Side-chain requirements for a nanobody against an ArsR family regulator

This site on an ArsR family transcriptional regulator from a Candidatus Woesearchaeota archaeon mixes aromatic rings with charged and amide side chains, spread mainly over helices and loops. A binder has to cover the nonpolar surface while leaving the polar groups either paired or in contact with water. The binder here is a nanobody of 117 residues. Nothing has been assayed: all structures and effects on binding are model predictions.

Target sequence: MMEKEVVSKAKGGLANMMGKSVFLKTFGDSPINRVLDFLTVFDSFDYSIADIAENSNVGYSTLKILIKDLVKREIVVQTRISGKNKMYKLNRDNPLVESFVQFYWNITNKEGRKLVKPMTA

Starting nanobody: QVQLQESGGGLVQAGGSLRLSCAASGSISDFYLAGWYRQAPGKQRELVAVIYETRAAYADSVKGRFTISRDNAKNTVYLQMDSLRPEDTAVYYCNANYKGYGGRNYWGQGTQVTVSS

The predicted pose of the binder on its target:
């Protein structure tokens, strides 16, 4: 049953049919929220604008504007240059961003707990 | 408590393929960000690939050649490595990072991959 390309790359078709993250369901499926959703979950790498556009399903032109604004607000940081590409990730040194990441996982965990009945013992 | 056991490493010629497996002693399907890291002699450990639910991300050096996947029924994470190069030679480590309350980070013992020219 394992389709390497579908599972490993999380192709948008069937994955979108399975629903959105709790964050996107709760706050809306907007371009900025798709970017925040991706960068929060996969915060162990930095990414080019093209990488973020592909993984967040946001148009490249829209993302260039969003990333510039997020960097200005210190939510995203440029980490390095790889070849010709500037690389970006969440600015985890910003306490606002840290609070957001905690919130992201708190709401995700709360929804997961609703699917498991509490034990009386 | 999760224990991770890697397997599938070995010696392979450049251009060849290997499939690494990481068997977990406990469920890693809920709230786990699973990944593969590697460390070559004299270098820092680097993240190669990471998977959460059905979504994955990769280091630039391995995009298009490596594929991370998981089989929840077998409680196992895989790294399919194709078009191997000598610079892929390293010890590969499985990692599971629990994103739930309390947060936990688990590592395997590592498996050696050696790619000869």
């Amino acid at each position: 049953m394992m389709e390497k390309e579908v599972v490993s790359k999380a192709k948008g078709g069937l994955a979108n049919m399975m629903g959105k993250s709790v964050f996107l369901k709760t706050f809306g499926d907007s371009p900025i929220n798709r970017v925040l959703d991706f960068l929060t979950v996969f915060d162990s790498f930095d990414y080019s604008i093209a990488d973020i556009a592909e993984n967040s399903n946001v148009g490249y032109s829209t993302l260039k504007i969003l990333i510039k604004d997020l960097v200005k607000r210190e939510i995203v940081v440029q980490t390095r240059i790889s070849g010709k590409n500037k690389m970006y990730k969440l600015n985890r040194d910003n306490p606002l961003v840290e609070s957001f990441v905690q919130f992201y996982w708190n709401i995700t965990n709360k929804e997961g707990r609703k699917l498991v009945k509490p034990m009386t013992a | 408590q999760v224990q991770l056991q890697e397997s599938g490493g070995g010696l392979v010629q450049a251009g060849g393929s290997l499939r690494l497996s990481c068997a977990a002693s406990g469920s890693i399907s809920d709230f786990y960000l699973a990944g593969w890291y590697r460390q070559a002699p004299g270098k820092q450990r680097e993240l190669v690939a990471v998977i959460y639910e059905t979504r994955a991300a990769y280091a630039d050096s391995v995009k298009g050649r490596f594929t991370i996947s998981r089989d929840n029924a077998k409680n196992t994470v895989y790294l399919q490595m194709d078009s191997l190069r000598p610079e892929d030679t390293a010890v590969y480590y499985c990692n599971a990072n629990y994103k739930g309350y309390g947060g936990r980070n688990y590592w395997g013992q590592g498996t050696q991959v050696t790619v000869s020219s």

Numbering is sequential along each chain and follows no antibody scheme. In the starting model, binder residues Leu47, Val50, Tyr52, Ala57 and Ala59 together cover target Val41, Phe42, Ser44 and Phe45. Binder Arg55 forms a salt bridge with target Asp37, binder Tyr52 and Lys99 meet target Trp105, and binder Phe31 rests on target Thr108. Each candidate is made from, and compared with, the best design so far, called the incumbent.

For A56T with Y98L, predicted binding is greatly weakened relative to the starting design. Binder position 56, in CDR2, trades a glancing contact with target Phe42 for one with Met17, while position 98, in CDR3, has no stable contact before or after. The pose shifts, but these sparse contacts do not explain so large a loss.

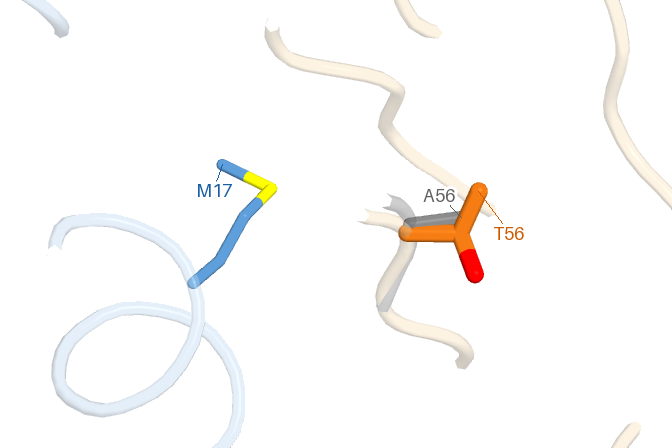
A56T near target Met17, with the old binder laid onto the new pose; in close-ups the old side chain is gray, the new one orange and target residues blue. Each close-up shows one of several predicted models, with close polar atoms joined by dashes; only those that persist from model to model count as bonds in the text.

Following A56G, Y58W and A59L, all in CDR2, the complex shows severely impaired binding in the model. Binder Ala59 originally lies against target Phe45, while Ala56 and Tyr58 only graze target Phe42 and Phe45, respectively. The candidate cannot be placed reliably. Larger side chains may crowd Phe45, and glycine may loosen the backbone.

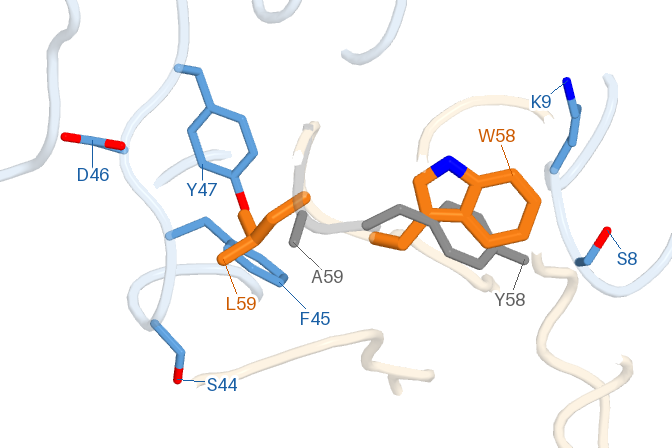
Y58W and A59L laid onto the earlier pose, near target Ser44, Phe45, Asp46 and Tyr47.

With A57P and Y101L installed, the nanobody is expected to be an inferior binder. Binder Ala57 sits against target Phe42 and Phe45; in a shifted pose, proline keeps Phe42 but exchanges Phe45 for Tyr47. In CDR3, binder Leu101 stays marginal, brushing target Asn109. Proline restricts the backbone and removes an amide hydrogen, which may disturb the fit of CDR2.

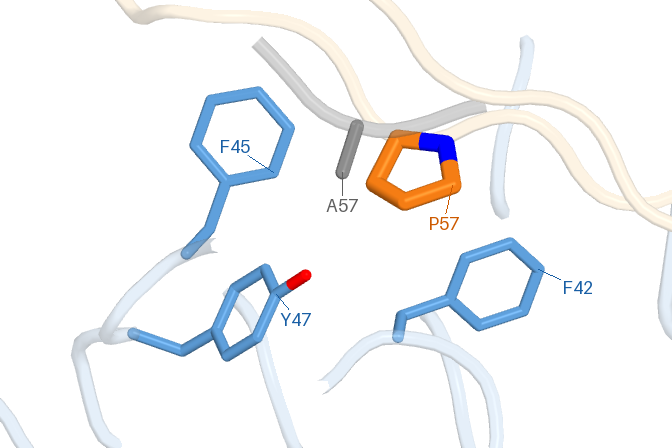
A57P beside target Phe42, Phe45 and Tyr47.

The predicted change in binding for F31H, R55T and G100P is a large decrease. No dependable pose remains. Threonine can reproduce neither the charge that binder Arg55 offers target Asp37 nor the long chain it lays against Phe42. That is a plausible cause, although the other mutations also alter a CDR1 contact with target Thr108 and constrain CDR3 near target Asn109.

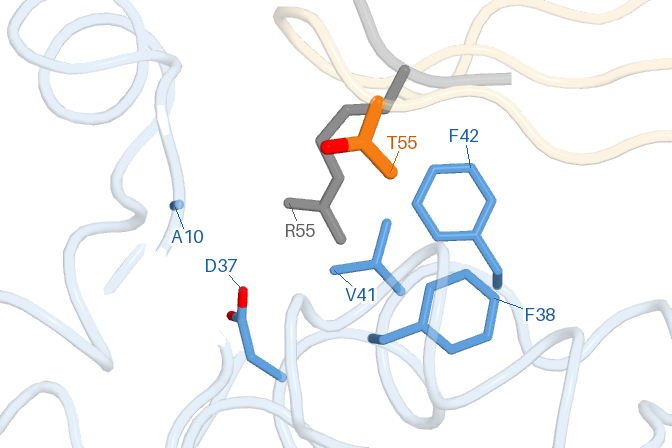
R55T with target Asp37, Phe38, Val41 and Phe42.

The binder bearing Y52R and Y101N is predicted to engage the target less tightly than the incumbent does. Binder Tyr52 fits against target Val41, Phe42 and Trp105, whereas arginine, in a different pose, hydrogen-bonds to the backbone of target Met18 and Gly19. Binder Asn101 makes no lasting contact. The new bonds apparently do not make up for leaving the nonpolar patch.

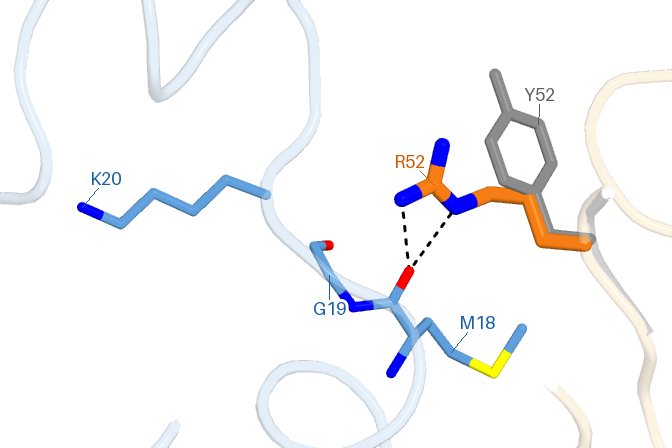
Y52R near target Met18, Gly19 and Lys20, with the old binder laid onto the new pose.

For Y52E with Y58R, computed binding is much weaker than the incumbent's. The model finds no convincing arrangement of the complex. In the old pose, binder Glu52 would press a carboxylate against target Val41, Phe42 and Trp105, probably shedding water without gaining a partner. Binder Arg58 adds another charge where tyrosine had skimmed target Phe45.

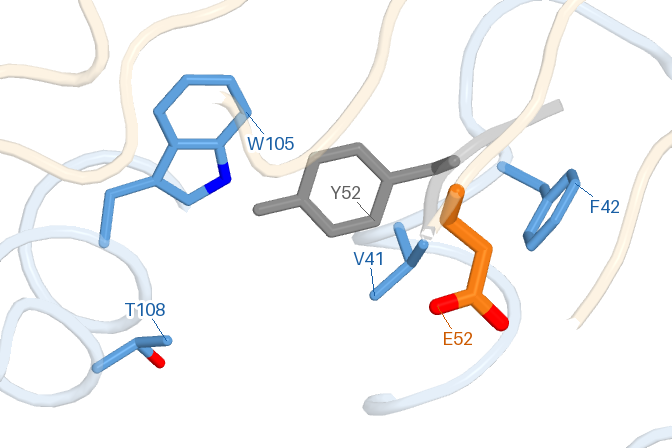
Y52E with target Val41, Phe42, Trp105 and Thr108.

Following I51K and Y52L, modelled binding is severely impaired. The candidate has no trustworthy pose. Leucine keeps binder position 52 nonpolar but lacks the flat ring that met target Phe42 and Trp105. Binder Ile51 has no stable target contact, so any harm from lysine there may come through the nanobody's own structure.

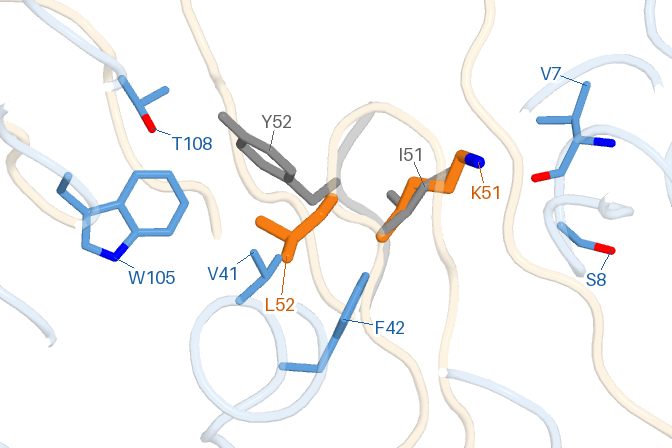
Y52L and I51K laid onto the earlier pose, near target Val41, Phe42 and Trp105.

With R55Y and A59I installed, the nanobody is predicted to be a far poorer binder. Its placement becomes uncertain. Tyrosine could in principle lie against target Phe42, but it cannot replace the salt bridge to Asp37. Branched isoleucine may also be too bulky where binder Ala59 meets target Phe45.

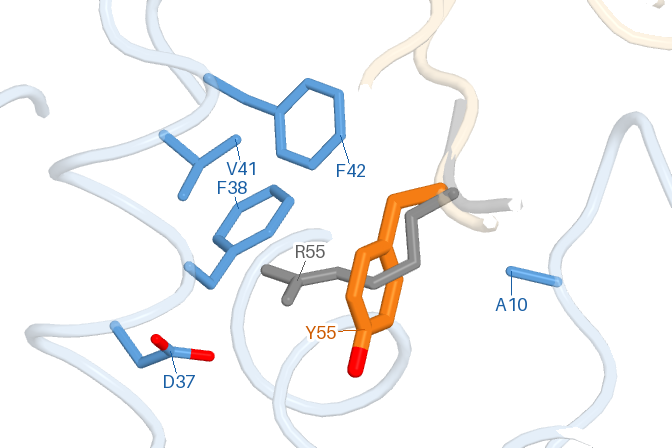
R55Y laid onto the earlier pose, near target Asp37, Phe38 and Phe42.

The computed effect of L33Y, Y52F and Y101S is a decrease in binding. In CDR1, binder Tyr33 turns a faint contact with target Val41 into a hydrogen bond to its backbone and packing against Val41 and Phe42. The pose is different, however: binder Phe52 keeps target Phe42 but leaves Val41 and Trp105 for Met17 and Met18, and binder Ser101 is disengaged. A local gain can thus accompany a poorer overall fit.

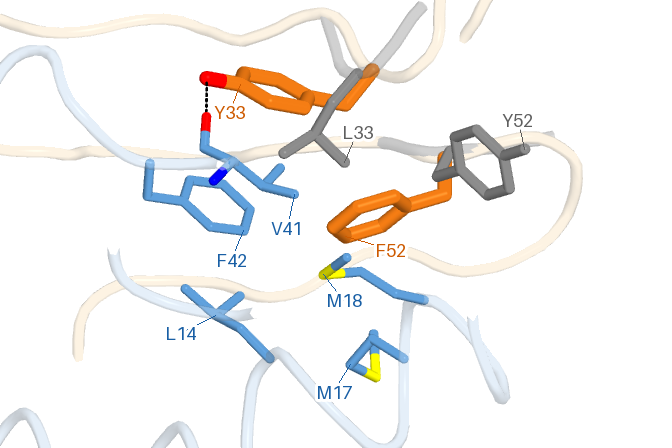
Y52F and L33Y near target Met17, Met18, Val41 and Phe42, with the old binder laid onto the new pose.

The binder bearing F31D and Y101L is predicted to engage the target more tightly than the incumbent, which is still the starting design. Binder Phe31 rested on target Thr108; after a shift in pose, Asp31 lies against target Asn109 and Lys110 and hydrogen-bonds to the Lys110 backbone. A carboxylate is a good acceptor for a backbone amide, which may explain the gain. Binder Leu101 only grazes target Asn106 and Leu115, but neither mutation is tested alone. Both are carried forward.

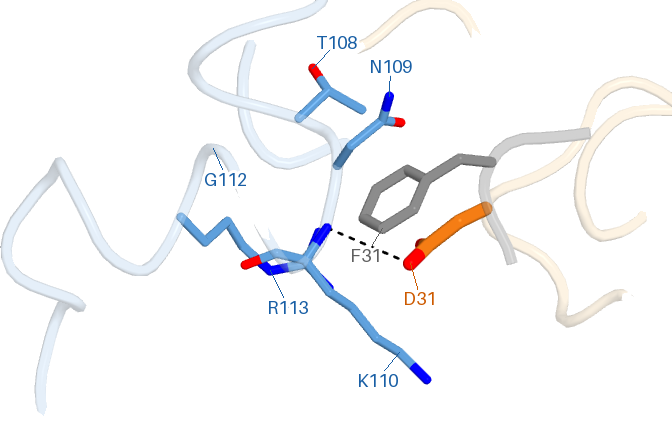
F31D beside target Thr108, Asn109 and Lys110.

For Y52H, E53G and A57S, predicted binding is essentially unchanged relative to the new incumbent. The pose shifts, and binder His52 keeps target Val41 and Trp105 but gives up Phe42. Binder Ser57 retains alanine's packing and adds a hydrogen bond to target Tyr47, while position 53 stays out of contact. Elsewhere, the binder Leu101 backbone bonds to target Asn106, but binder Leu33 leaves target Trp105 and binder Lys63 loses a salt bridge to target Asp51. Gains and losses seem to cancel, and the incumbent stays.

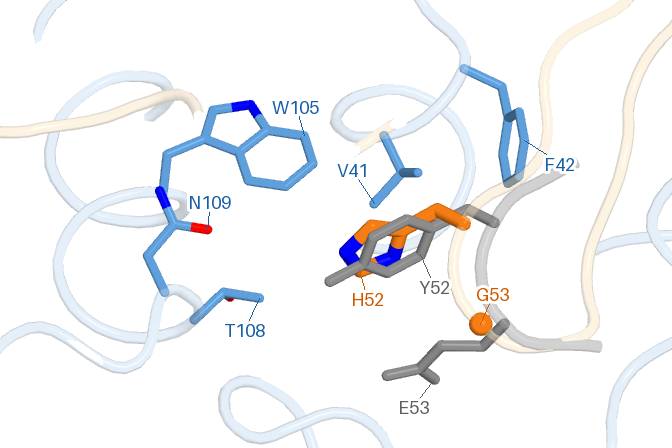
Y52H and E53G with target Val41, Phe42 and Trp105.

Following D31T, R55T and Y98F, the complex shows sharply impaired binding in the model. No reliable pose emerges. The mutations remove both the carboxylate at the backbone of target Lys110 and the positive charge paired with target Asp37, and alter the ring against target Asn109. Losing polar anchors in separate loops probably matters more than losing the tyrosine hydroxyl.

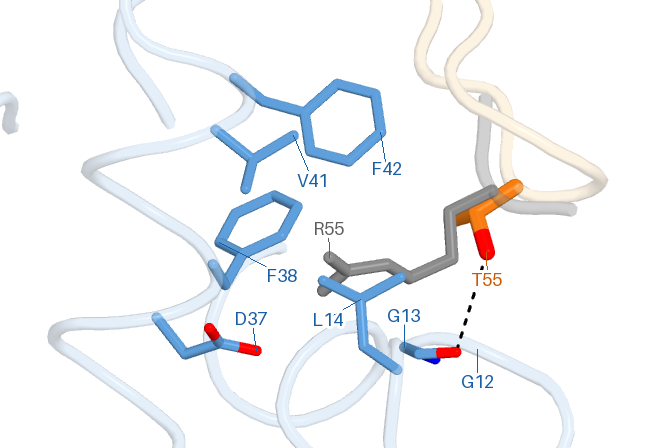
R55T with target Leu14, Asp37, Phe38 and Phe42.

With Y52H, A56T and Y98L installed, the nanobody is expected to be a superior binder. Binder His52 keeps a flat ring against target Val41 and Trp105, and Thr56 merely brushes target Phe42. Binder Leu98 holds tyrosine's contact with target Asn109 and also reaches Glu111. The binder Leu101 backbone gains a hydrogen bond to target Asn106, although binder Leu33 leaves Trp105 and binder Lys99 approaches the like charge of target Arg92.

All three mutations are carried forward. A56T and Y98L were strongly unfavorable as a pair in the starting design, so their effect appears to depend on His52 or on the pose adopted after F31D and Y101L.

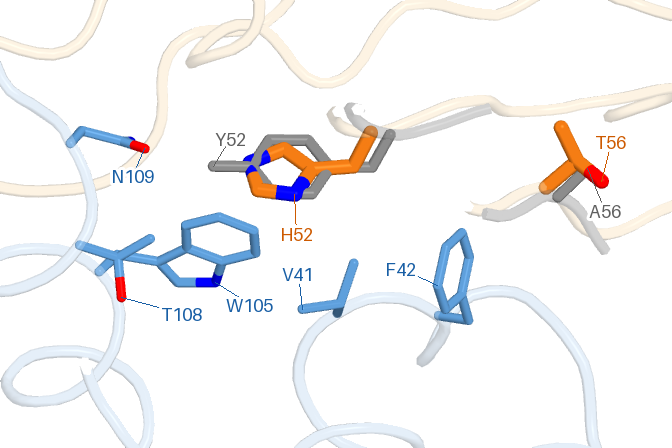
Y52H and A56T with target Val41, Phe42, Trp105 and Asn109.

The predicted change in binding for A59E and K99W is a steep decrease. The model cannot settle on a pose. In the incumbent, binder Lys99 lies along target Trp105, forms a salt bridge with Asp43 and bonds through its backbone to Asn109. Tryptophan would relieve any repulsion from target Arg92 but forfeits the salt bridge and adds bulk. Binder Glu59, meanwhile, would put a charge against target Phe45.

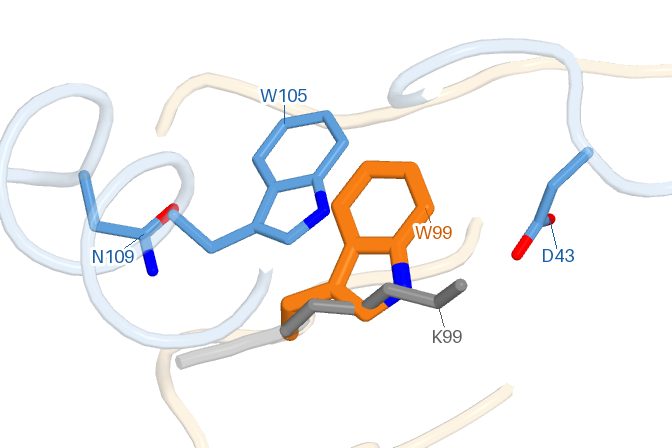
K99W with target Asp43, Trp105 and Asn109.

The binder bearing R55T, G100E and R104Y is predicted to engage the target far less tightly than the incumbent does. The mutations remove salt bridges from binder Arg55 to target Asp37 and from binder Arg104, in CDR3, to target Glu111. Glutamate also replaces a glycine that skirted target Trp105 and Asn106. No credible pose results, perhaps because a more negative binder suits these acidic partners poorly.

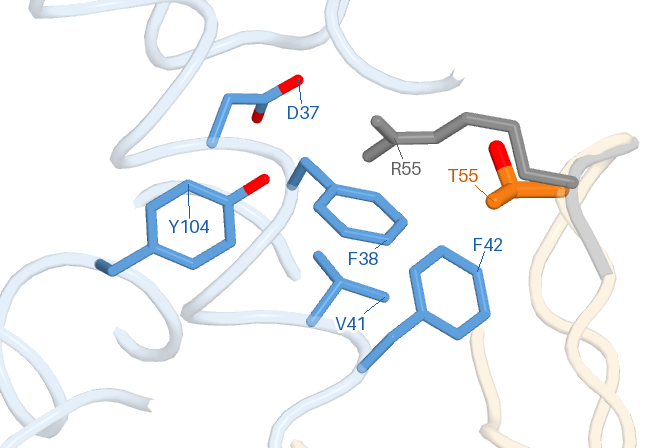
R55T laid onto the earlier pose, near target Asp37, Phe38, Val41 and Phe42.

For D31E with G103A, predicted binding is improved relative to the incumbent. Binder Glu31 keeps aspartate's contacts and now hydrogen-bonds to the backbone of target Glu111 as well as Lys110. Its extra methylene plausibly supplies the reach, despite the nearby negative charge of Glu111. Binder Ala103 makes no stable contact, though it could stiffen CDR3. Binder Leu33 regains target Trp105, binder Leu101 settles against target Asn106, and binder Lys99 is no longer close to target Arg92. Both mutations are carried forward.

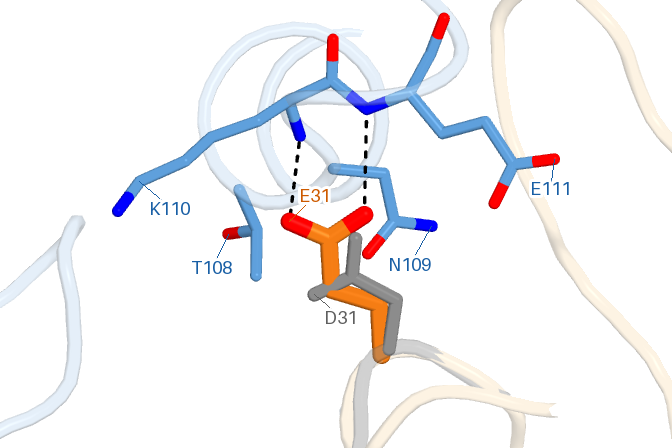
D31E beside target Asn109, Lys110 and Glu111.

Following E31F, H52Y and R104N, computed binding is severely impaired. The complex has no well-defined pose, even though positions 31 and 52 simply return to their starting residues. Phenylalanine cannot accept hydrogen bonds from the backbone of target Lys110 and Glu111, and tyrosine may no longer fit as histidine does against target Val41 and Trp105. Binder Arg104 was only in light contact with target Leu115, but its replacement may contribute.

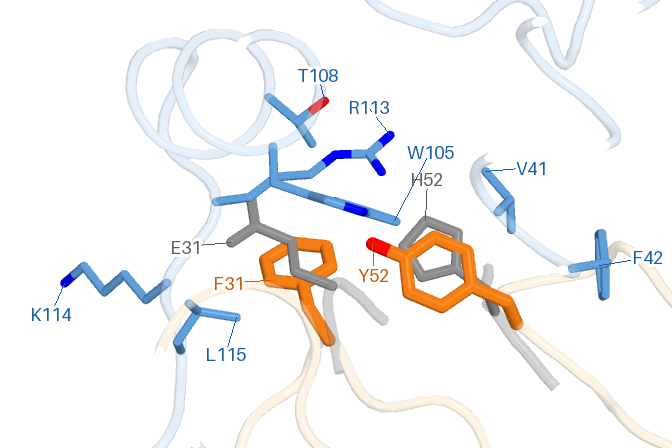
H52Y and E31F with target Val41, Phe42, Trp105 and Thr108.

With Y32E, L98G and R104Y installed, the nanobody is expected to be a much inferior binder. Glycine removes the side chain that lay against target Asn109 and Glu111, and binder positions 32 and 104 lose slight contacts with target Glu111 and Leu115. As the pose shifts, the unmutated binder Glu31 loses its bonds to the target backbone, suggesting that it depends on support from surrounding residues.

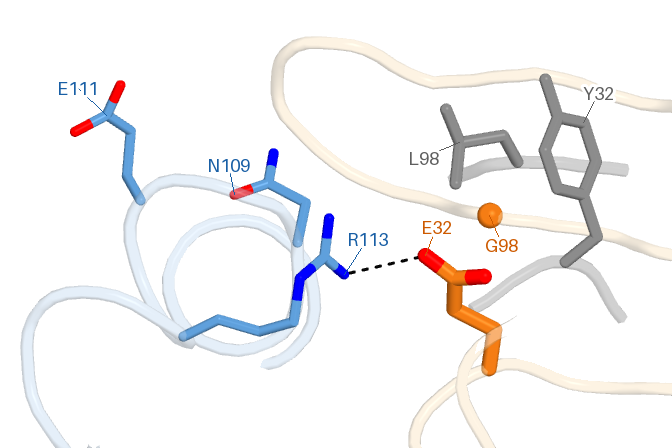
L98G and Y32E with target Asn109, Glu111 and Arg113.

The modelled effect of R55I and L98I is a large decrease in binding. Binder Ile55 contacts target Phe38 and Phe42 but cannot pair with Asp37. Binder Ile98, which branches closer to the backbone than leucine, loses target Asn109 and Glu111. The shifted pose brings binder Ala57 onto target Tyr47 and pairs binder Lys63 with target Asp51, yet binder Glu31 again loses its hydrogen bonds. The added contacts evidently do not compensate.

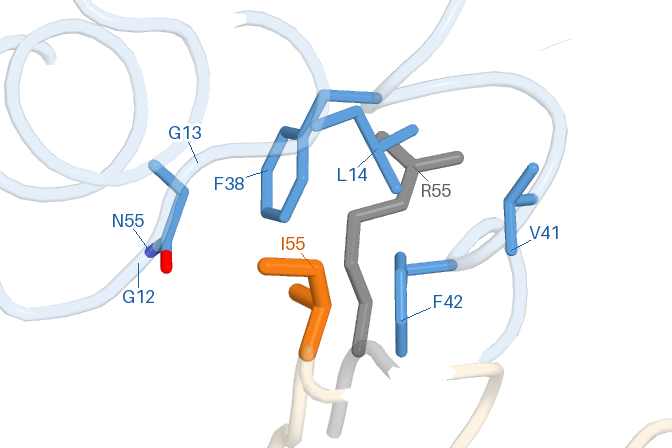
R55I with target Phe38, Val41 and Phe42.

The best design overall is the incumbent produced by D31E and G103A. It differs from the start by F31E, Y52H, A56T, Y98L, Y101L and G103A, has a confidently modelled interface, and is predicted to bind far better.

Final nanobody: QVQLQESGGGLVQAGGSLRLSCAASGSISDEYLAGWYRQAPGKQRELVAVIHETRTAYADSVKGRFTISRDNAKNTVYLQMDSLRPEDTAVYYCNANLKGLGARNYWGQGTQVTVSS

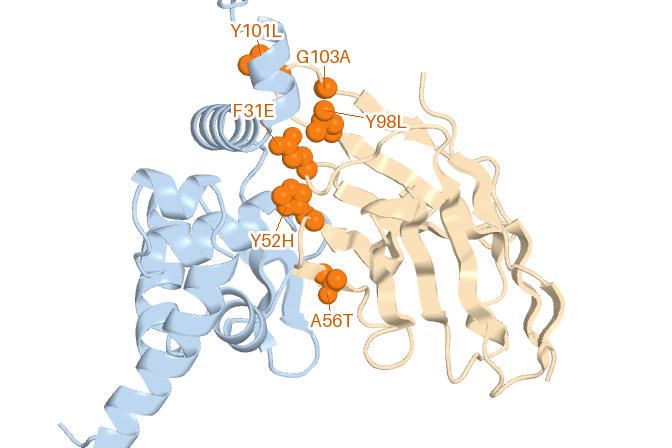
The final complex, with the target pale blue, the binder pale orange and the side chains that differ from the start as orange spheres.

The predictions favor a binder that covers the target's aromatic surface and has polar anchors in both CDR1 and CDR2, although every candidate combines mutations, so single-residue preferences are inferences. One anchor is a carboxylate at binder position 31, with glutamate reaching the backbone of target Lys110 and Glu111. The other is binder Arg55, paired with target Asp37 and resting on Phe42; every candidate that replaces it fares far worse. In the final model, framework Asp60 adds a salt bridge to target Arg80.

Over target Phe42 and Phe45, the favored surface is aliphatic: binder Leu47 and Val50, with small side chains at 57 and 59. Binder position 52 appears to need a flat ring that stays on target Val41 and Trp105, as histidine does. Binder Leu33 and Lys99 also cover Trp105, while leucines at 98 and 101 meet target Asn109 and Asn106, respectively. The predictions disfavor charged or aliphatic residues at binder position 52, proline at 57, bulk or charge at 59, glycine or isoleucine at 98, tryptophan at 99, and new contacts gained at the cost of either anchor.